An aspartate sat on a strand of the target, just past a short glycine-valine-threonine loop, with a tyrosine, two arginines and an asparagine from an antibody gathered around it. The target was a macro domain-containing protein from jawed vertebrates (Gnathostomata), possibly just one domain of it, and the binder was an antibody Fv.

Target sequence: DISSMNEKITYVKGDLFACPKTDSLAHCISEDCRMGAGIAVLFKKKFGGVQELLNQQKKSGEVAVLKRDGRYIYYLITKKRASHKPTYENLQKSLEAMKSHCLKNGVTDLSMPRQGNPGS

Starting design: VH: EVQLVQSGAEVKKPGESLKISCKGSGYTFTDYHIGWVRQMPGKGLEWMGIIYPRRSVTRYSPSFQGQVTISADKSISTAYLQWSSLKASDTAMYYCARSFGRNTFAYALGYWGQGTLVTVSS VL: QSVLTQPPSVSGAPGQRVTISCTGSSSNIDADTAVHWYQQLPGTAPKLLIYGDDERPSGVPDRFSGSKSGTSASLAITGLQSEDEADYYCQSFDGSSLGGVFGGGTKLTVL

In silico complex, binder last:
Amino acid sequence: DISSMNEKITYVKGDLFACPKTDSLAHCISEDCRMGAGIAVLFKKKFGGVQELLNQQKKSGEVAVLKRDGRYIYYLITKKRASHKPTYENLQKSLEAMKSHCLKNGVTDLSMPRQGNPGS
Amino acid sequence: EVQLVQSGAEVKKPGESLKISCKGSGYTFTDYHIGWVRQMPGKGLEWMGIIYPRRSVTRYSPSFQGQVTISADKSISTAYLQWSSLKASDTAMYYCARSFGRNTFAYALGYWGQGTLVTVSS
Amino acid sequence: QSVLTQPPSVSGAPGQRVTISCTGSSSNIDADTAVHWYQQLPGTAPKLLIYGDDERPSGVPDRFSGSKSGTSASLAITGLQSEDEADYYCQSFDGSSLGGVFGGGTKLTVL
């Protein structure tokens, strides 16, 4: 059961990048990996790797992964295009894919933005 | 310098209890996993289990679940492997090892103790 | 008895290239499951040689390399030296047992 894994997910209201630098990070993007708005712009600036993500060819409901600075950066693929809205089903599927990756690789501490974060 | 120093060799009889230790230094103990590995004489490595000391979370190989207890005392940066009743078949070298990465590759055992030889005989 | 199968032994002459295979199944080797490699010199504790399929810890010479394809992984050693004579183990997370697993080990003999 993936739900019984050891990972701790912290939902951050403020500056996500003020979390411990040892936490793996997650956020949502579209299949086209544009990262043109919201917190995705900051992930693009901080970690780069757009072509690396595109090469993974992930679809909605899946997860793309970068390894950076001794941790994983998870890109939950929740919609087909940047201009679309994510679906609840695709978010749930992509979270399950992320948790499976965490299990397989021993990821135990993870931070992600809280929906509706003021100031971020 | 990361170091894991294990307790000394043990000679025991079947039925006795035993708790061996693995003291970590040179790093923040609660930031990394500690794994335990058995190597029976002349045999290969066997993954026994792993502990994350910050939250005291353990995972055991099915072969060892219920056979040993893995624990840690983070106040003294020490992990433990414990048997309540030893068998002759527990005769082996036991290694502790710290994960290489903190949040990546926790199953990669990057720094190893020197081993604790446990001999169980009548 | 390991779910990760390695040849029991391999050999090579100094200066040559050898490879050691590690064959698993989709439950323990796939695109998302990292494979790690260990060297154990006689009478010593194991040492991490390769992590994350193909990355080397500091201090490991670049003549050691790892790769993964499908449900198999491989360790390659080039420029073989007498000090490479050791036992080599692969390791991954096994989804069926929900824990780590080592391969059965491969004894490398330098001729």

All structures and binding outcomes here were computed predictions, not measurements. Binder residues carry H: for the heavy chain or L: for the light chain, target residues have no prefix, and numbering runs sequentially along each chain.

That aspartate was D109. Nearby, CDR-H3 reached across T22, the stretch from K67 to Y72, and the loop from G106 to T108, while the light chain met the helix bearing H101, L103 and K104. Each mutant was built on, and compared with, the best design so far, called the reference.

H:Y107F, placed in the starting design, seemed inconsequential for predicted binding. This CDR-H3 tyrosine lay against G106, and phenylalanine did the same, suggesting that the ring sufficed in this setting. Ties were not carried forward, so the starting design remained the reference.

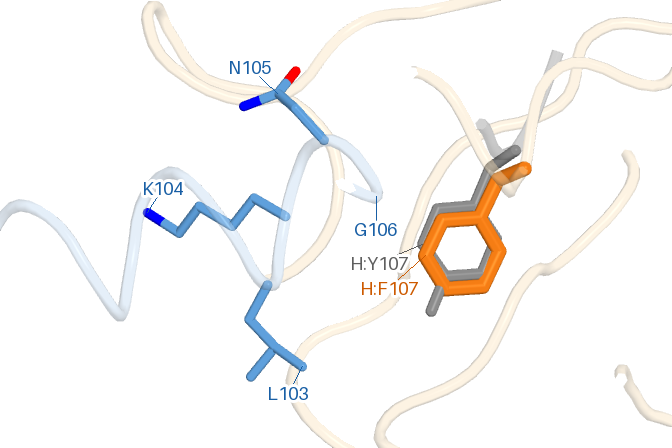
H:Y107F beside L103, K104, N105 and G106, with the old side chain in gray, the new one in orange and target residues in blue. Throughout, dashed lines are the polar contacts of just the one model drawn; the description keeps to bonds found in a majority of the models.

With H:F105W in place, the binder was predicted to hold the target about equally well. The CDR-H3 phenylalanine had rested against K67 and Y72. Tryptophan kept the K67 contact and the backbone hydrogen bond to N105 but left Y72, and H:R102 lost its hydrogen bond to T22. The larger ring offered no evident advantage.

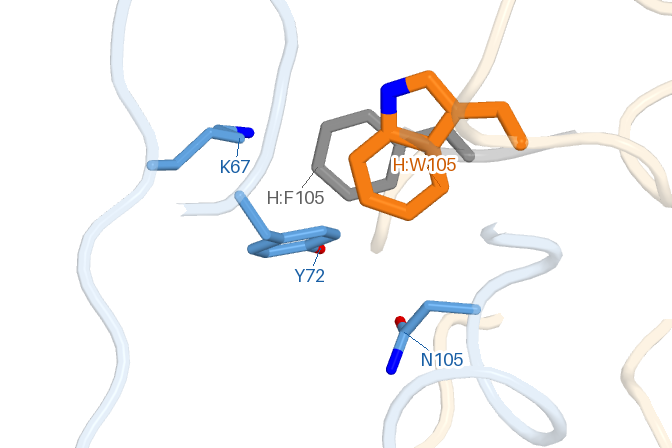
H:F105W with target residues K67, Y72 and N105.

The modelled interface after H:A106F + H:Y107F was about as stable as before. In CDR-H3, H:A106 had touched G106 and bonded to N105 through its backbone. Phenylalanine spread across N6, G106, V107 and T108 and shifted that bond to G106, while neighboring H:F107 only grazed the target. Gains at one position may have offset losses at the other.

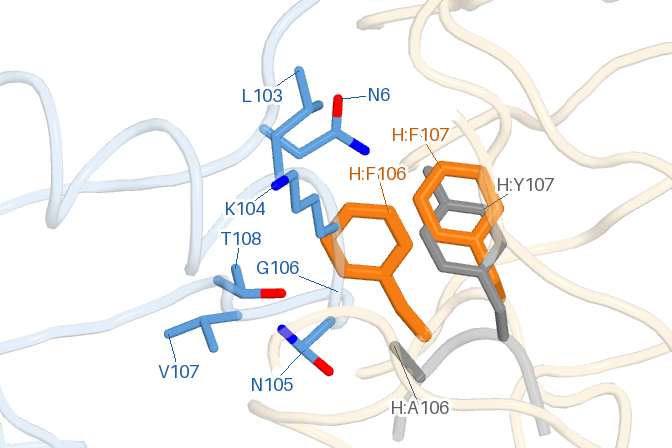
H:A106F + H:Y107F with N6 and the target stretch from L103 to T108.

For this binder, H:R59H + L:D30E severely hindered predicted binding. H:R59 in CDR-H2 had only brushed M5 and L103, whereas L:D30 in CDR-L1 had formed a salt bridge with K104. The mutant could not be placed reliably on the target, so there were no new contacts to read. Glutamate's extra carbon might have misaligned the charge pair, but neither change was tested alone, and both were discarded.

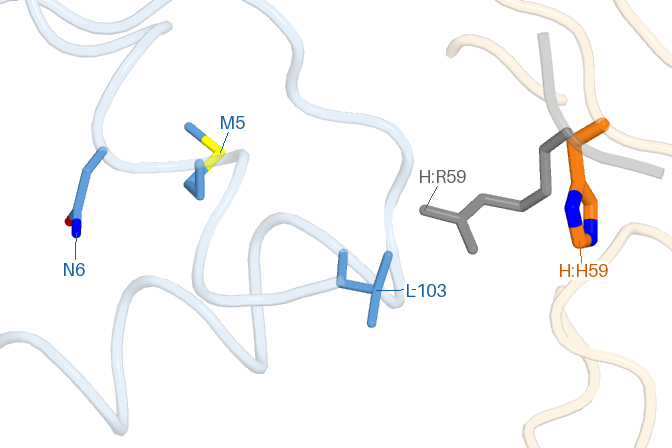
H:R59H with target residues M5, N6 and L103.

Swapping in H:N103I left a design expected to bind much like the reference. This CDR-H3 asparagine had hydrogen-bonded to the backbones of T22, T108 and D109. Isoleucine has no side-chain group for that, and leaned on T22 and R71 instead. The loop lost some other bonds but found new ones to K21, Y72 and L103, which may have compensated.

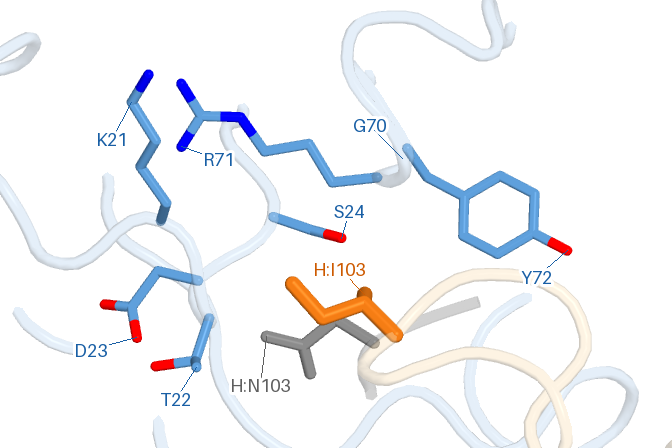
H:N103I with the target stretches from K21 to S24 and G70 to Y72.

Given H:N103Y, binding was expected to diminish. Tyrosine stayed against T22 and D109, but the asparagine's hydrogen-bond network gave way to a main-chain bond with T108, and H:R55 lost its salt bridge to D109. Since isoleucine had been tolerated, the likelier trouble was a bulky ring disturbing its neighbors rather than the loss of asparagine itself. The reference kept H:N103.

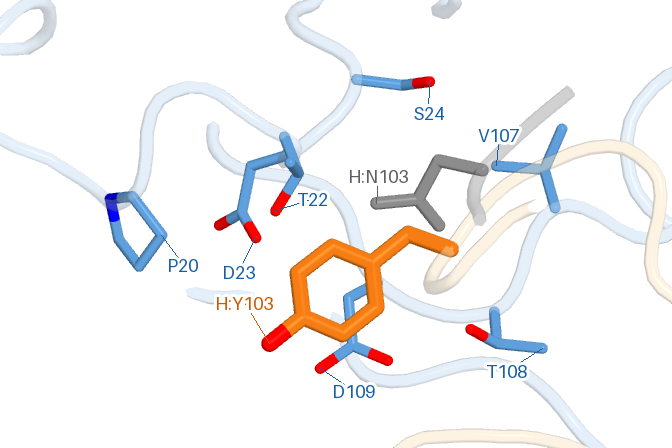
H:N103Y among target residues including T22, D23, T108 and D109.

H:T58I appeared to make no real difference to predicted binding. Neither threonine nor isoleucine made lasting contact with the target from this CDR-H2 position, so the added hydrophobic surface had no obvious partner.

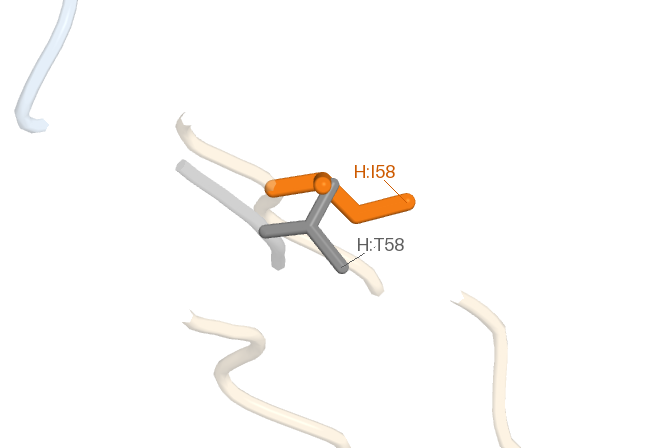
H:T58I, with no target residue near enough to be drawn.

With L:T33D in place, the binder was predicted to bind far worse. The CDR-L1 threonine had skimmed K104 and N105, and aspartate settled against K104 without forming a salt bridge. Those contacts do not explain so large a drop. One possibility is that another carboxylate near L:D30 and L:D32 brought repulsion, along with the cost of shedding water. The change was dropped.

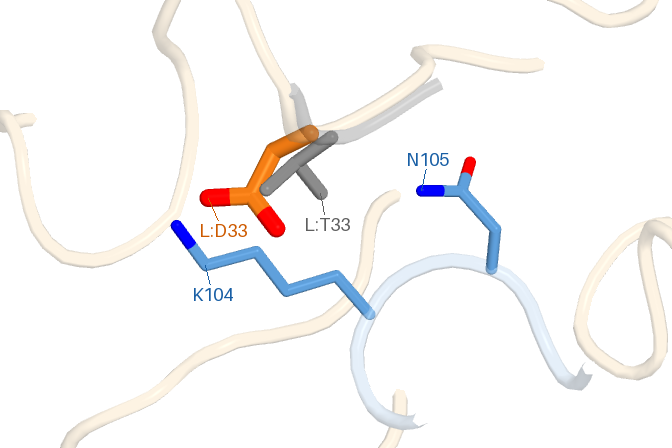
L:T33D beside target residues K104 and N105.

After H:H33Y + L:T33A, the computed interface was roughly as stable as the reference's. In CDR-H1, tyrosine kept the histidine's contact with T108 and added hydrogen bonds to T108 and the G106 backbone. The light-chain alanine rested on K104. Around T22, some contacts came and others went, and the new bonds brought no net gain.

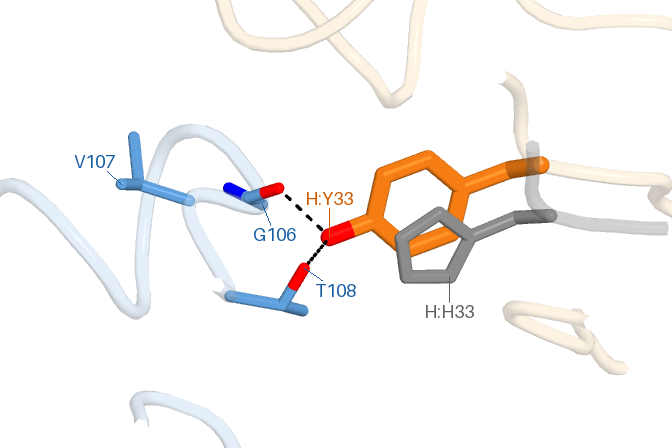
H:H33Y with target residues G106, V107 and T108.

H:T104I + L:G99A helped predicted binding, and this mutant became the reference. The CDR-H3 threonine had hydrogen-bonded to the G70 backbone and touched R71 and Y72. Isoleucine gave up the bond and nestled against K67, G70, R71 and Y72, where an aromatic ring and the long carbon stems of lysine and arginine can suit a nonpolar partner. H:Y107 also gained a bond to the L103 backbone and contact with K104, while H:F105 lost its backbone bond to N105. Position L:99 in CDR-L3 had no lasting target contact before or after, making isoleucine the likelier contributor, though this pair alone could not establish that.

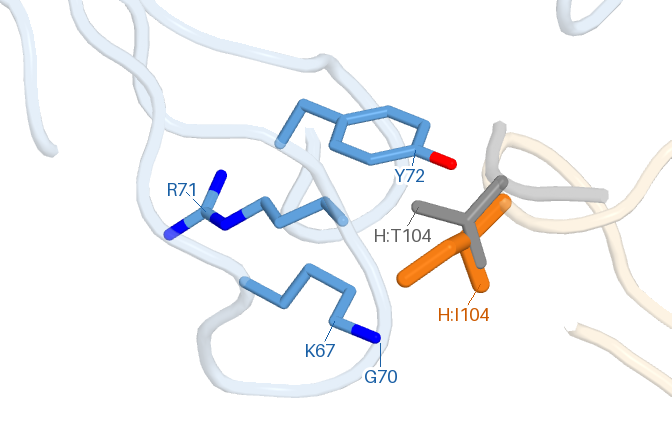
H:T104I with target residues K67, G70, R71 and Y72.

Swapping H:R102Q + H:N103S into the new reference left predicted binding about where it was. The arginine had rested on T22, whereas glutamine bonded to T108 through its own backbone. Serine retained hydrogen bonds with the T22 and T108 backbones but lacked the asparagine's bond to D109. This part of CDR-H3 seemed to accept more than one polar arrangement, and the reference stood.

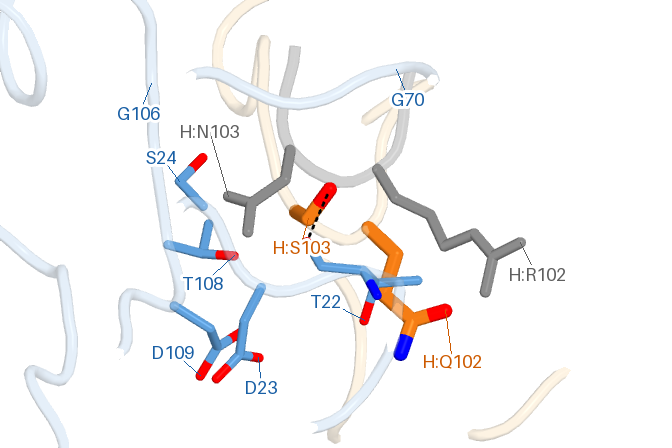
H:R102Q + H:N103S among target residues including T22, G106, T108 and D109.

Given H:A106L, the prediction was for weaker binding, so alanine stayed. Leucine preserved the contact with G106, reached V107 and made a backbone bond to N105, while H:R55 came away from K8. Size alone is a poor explanation, because phenylalanine had been tolerated here, albeit alongside H:Y107F in the earlier reference. The contacts left the cause unclear.

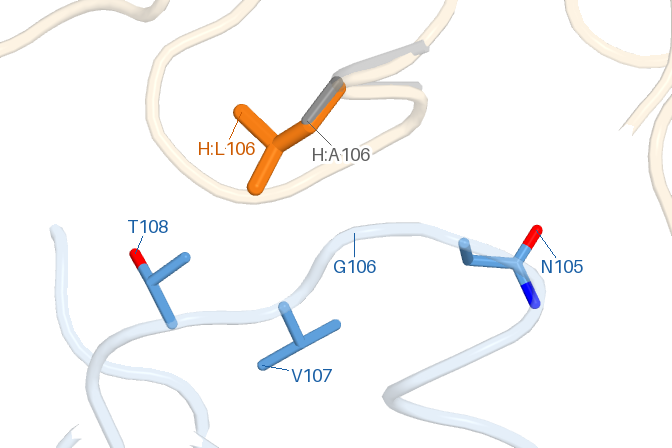
H:A106L beside the target stretch from N105 to T108.

H:H33Q, placed in the reference, appeared favorable to predicted binding and was carried forward. Glutamine maintained the histidine's packing against T108 and added a hydrogen bond to the backbone of G106, which has no side chain to shield it. Tyrosine had made such a bond too, without a gain when paired with L:T33A. Perhaps the slim, flexible amide could reach that backbone with less disturbance to its surroundings.

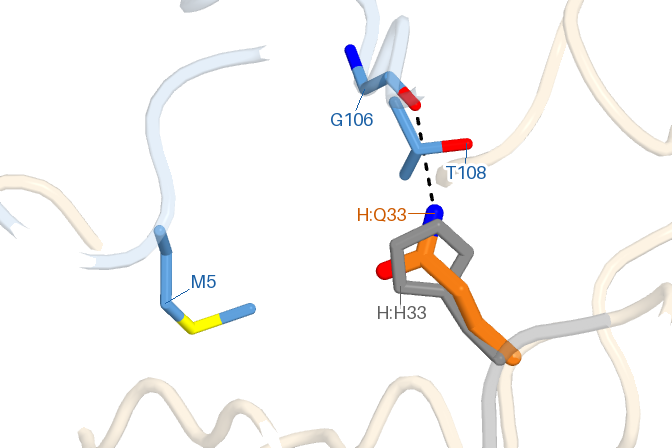
H:H33Q with target residues M5, G106 and T108.

With H:V57D in place, modelled binding stayed about the same. The CDR-H2 valine had no persistent target contact in this reference, and aspartate only just reached K8, with no salt bridge. Elsewhere, H:F105 gained a backbone bond to Y72, H:R55 left K8 and H:Y107 lost its bond to L103. The change was not kept.

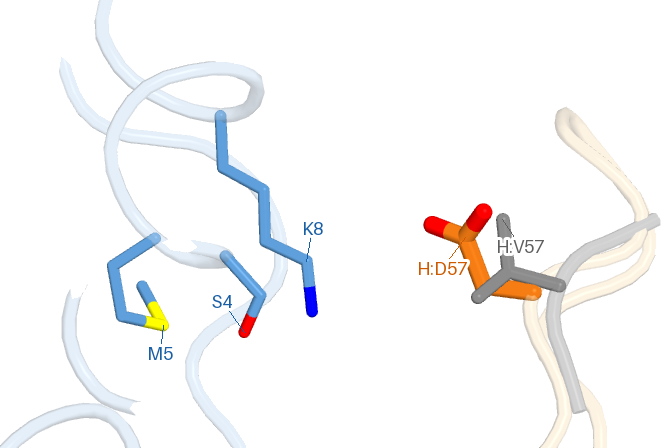
H:V57D with target residues S4, M5 and K8.

The interface after H:R55L + H:Y107F was predicted to be less stable, and the pair was set aside. From CDR-H2, H:R55 had lain against K8, bonded to the T108 backbone and paired with D109. Leucine merely brushed N6, although H:R54 picked up a salt bridge to D109. H:F107 kept the tyrosine's packing but could not bond to L103. That bond had vanished in the H:V57D mutant without a net penalty, which points toward the arginine as the costlier loss, though it was not tested alone.

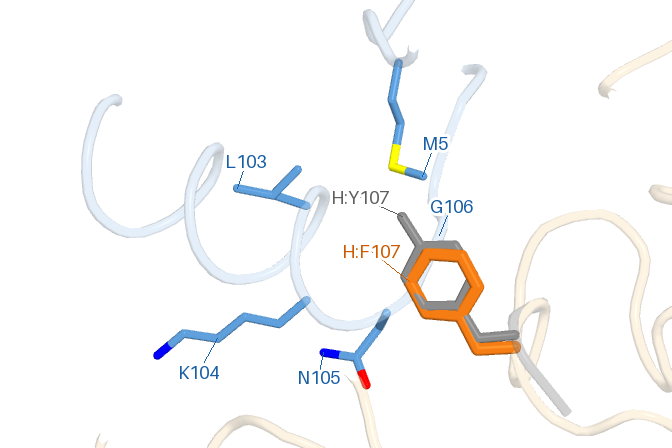
H:Y107F with M5 and the target stretch from L103 to G106.

For this binder, H:F105Y was predicted to be binding-neutral. Tyrosine lay against K67 as phenylalanine had, and also hydrogen-bonded to it. A bond to lysine's charged tip competes with water, which may be why it added so little. Phenylalanine remained.

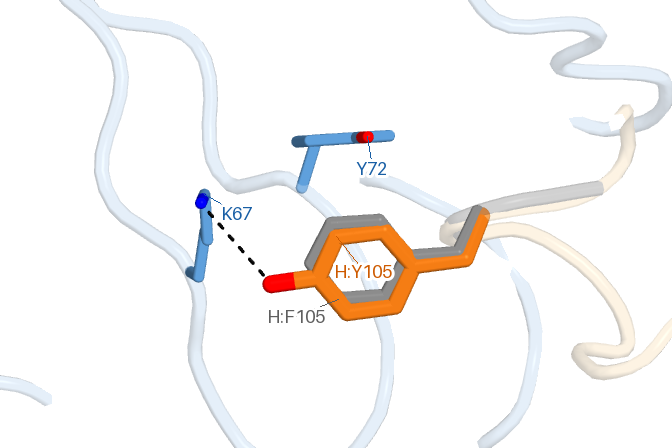
H:F105Y with target residues K67 and Y72.

Swapping in H:I104T produced a weaker binder in the prediction. Threonine still touched K67, G70, R71 and Y72 and regained its hydrogen bond to the G70 backbone, while H:A106 gained a backbone bond to N105. Because L:G99A stayed in place, this reversal isolated the value of isoleucine, which was retained. The patch apparently rewarded nonpolar bulk more than an extra hydrogen bond.

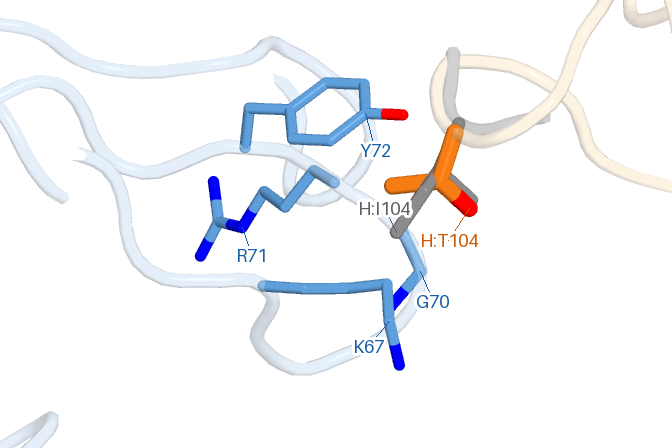
H:I104T with target residues K67, G70, R71 and Y72.

The best design overall carried H:H33Q + H:T104I + L:G99A. It was predicted to bind far better than the starting design, with a confidently modelled interface.

Final design: VH: EVQLVQSGAEVKKPGESLKISCKGSGYTFTDYQIGWVRQMPGKGLEWMGIIYPRRSVTRYSPSFQGQVTISADKSISTAYLQWSSLKASDTAMYYCARSFGRNIFAYALGYWGQGTLVTVSS VL: QSVLTQPPSVSGAPGQRVTISCTGSSSNIDADTAVHWYQQLPGTAPKLLIYGDDERPSGVPDRFSGSKSGTSASLAITGLQSEDEADYYCQSFDGSSLAGVFGGGTKLTVL

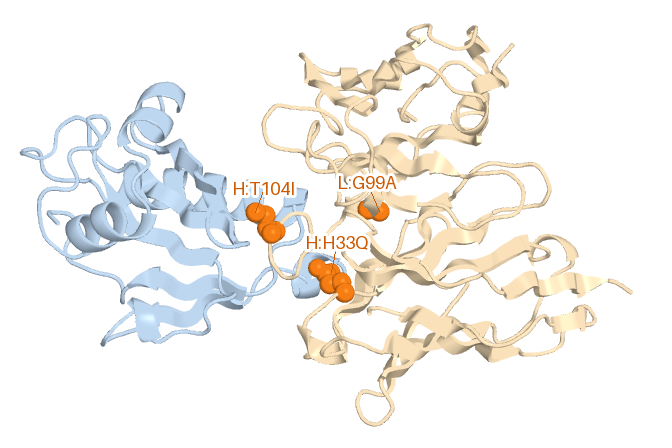
The whole final complex, with the target in pale blue, the binder in pale orange and the side chains changed by H:H33Q + H:T104I + L:G99A as orange spheres.

Against this target, the predictions favored a branched nonpolar side chain at H:104, seated against K67, G70, R71 and Y72, and a flexible amide at H:33, reaching the G106 backbone beside T108. The favored design also met D109 with a hydrogen bond from H:Y52 and a positive charge from H:R55, and both mutants that lost this salt bridge fared worse. Aromatic rings at H:105 and H:107 covered K67 and the end of the helix, with the choice of ring at H:105 mattering little. On the light chain, L:D30 paired with K104 while L:D32 and L:F93 lay along the same helix. Any contribution from L:G99A remained unproven.

The predictions argued against tyrosine at H:103, leucine at H:106 and H:R55L + H:Y107F, and most strongly against aspartate at L:33 and H:R59H + L:D30E. Neither an acid placed near a lysine nor an added hydrogen bond was reliably rewarded. They favored a binder that kept its charge pairs to D109 and K104, offered a slender polar group to the G106 loop and brought hydrocarbon to the patch around Y72.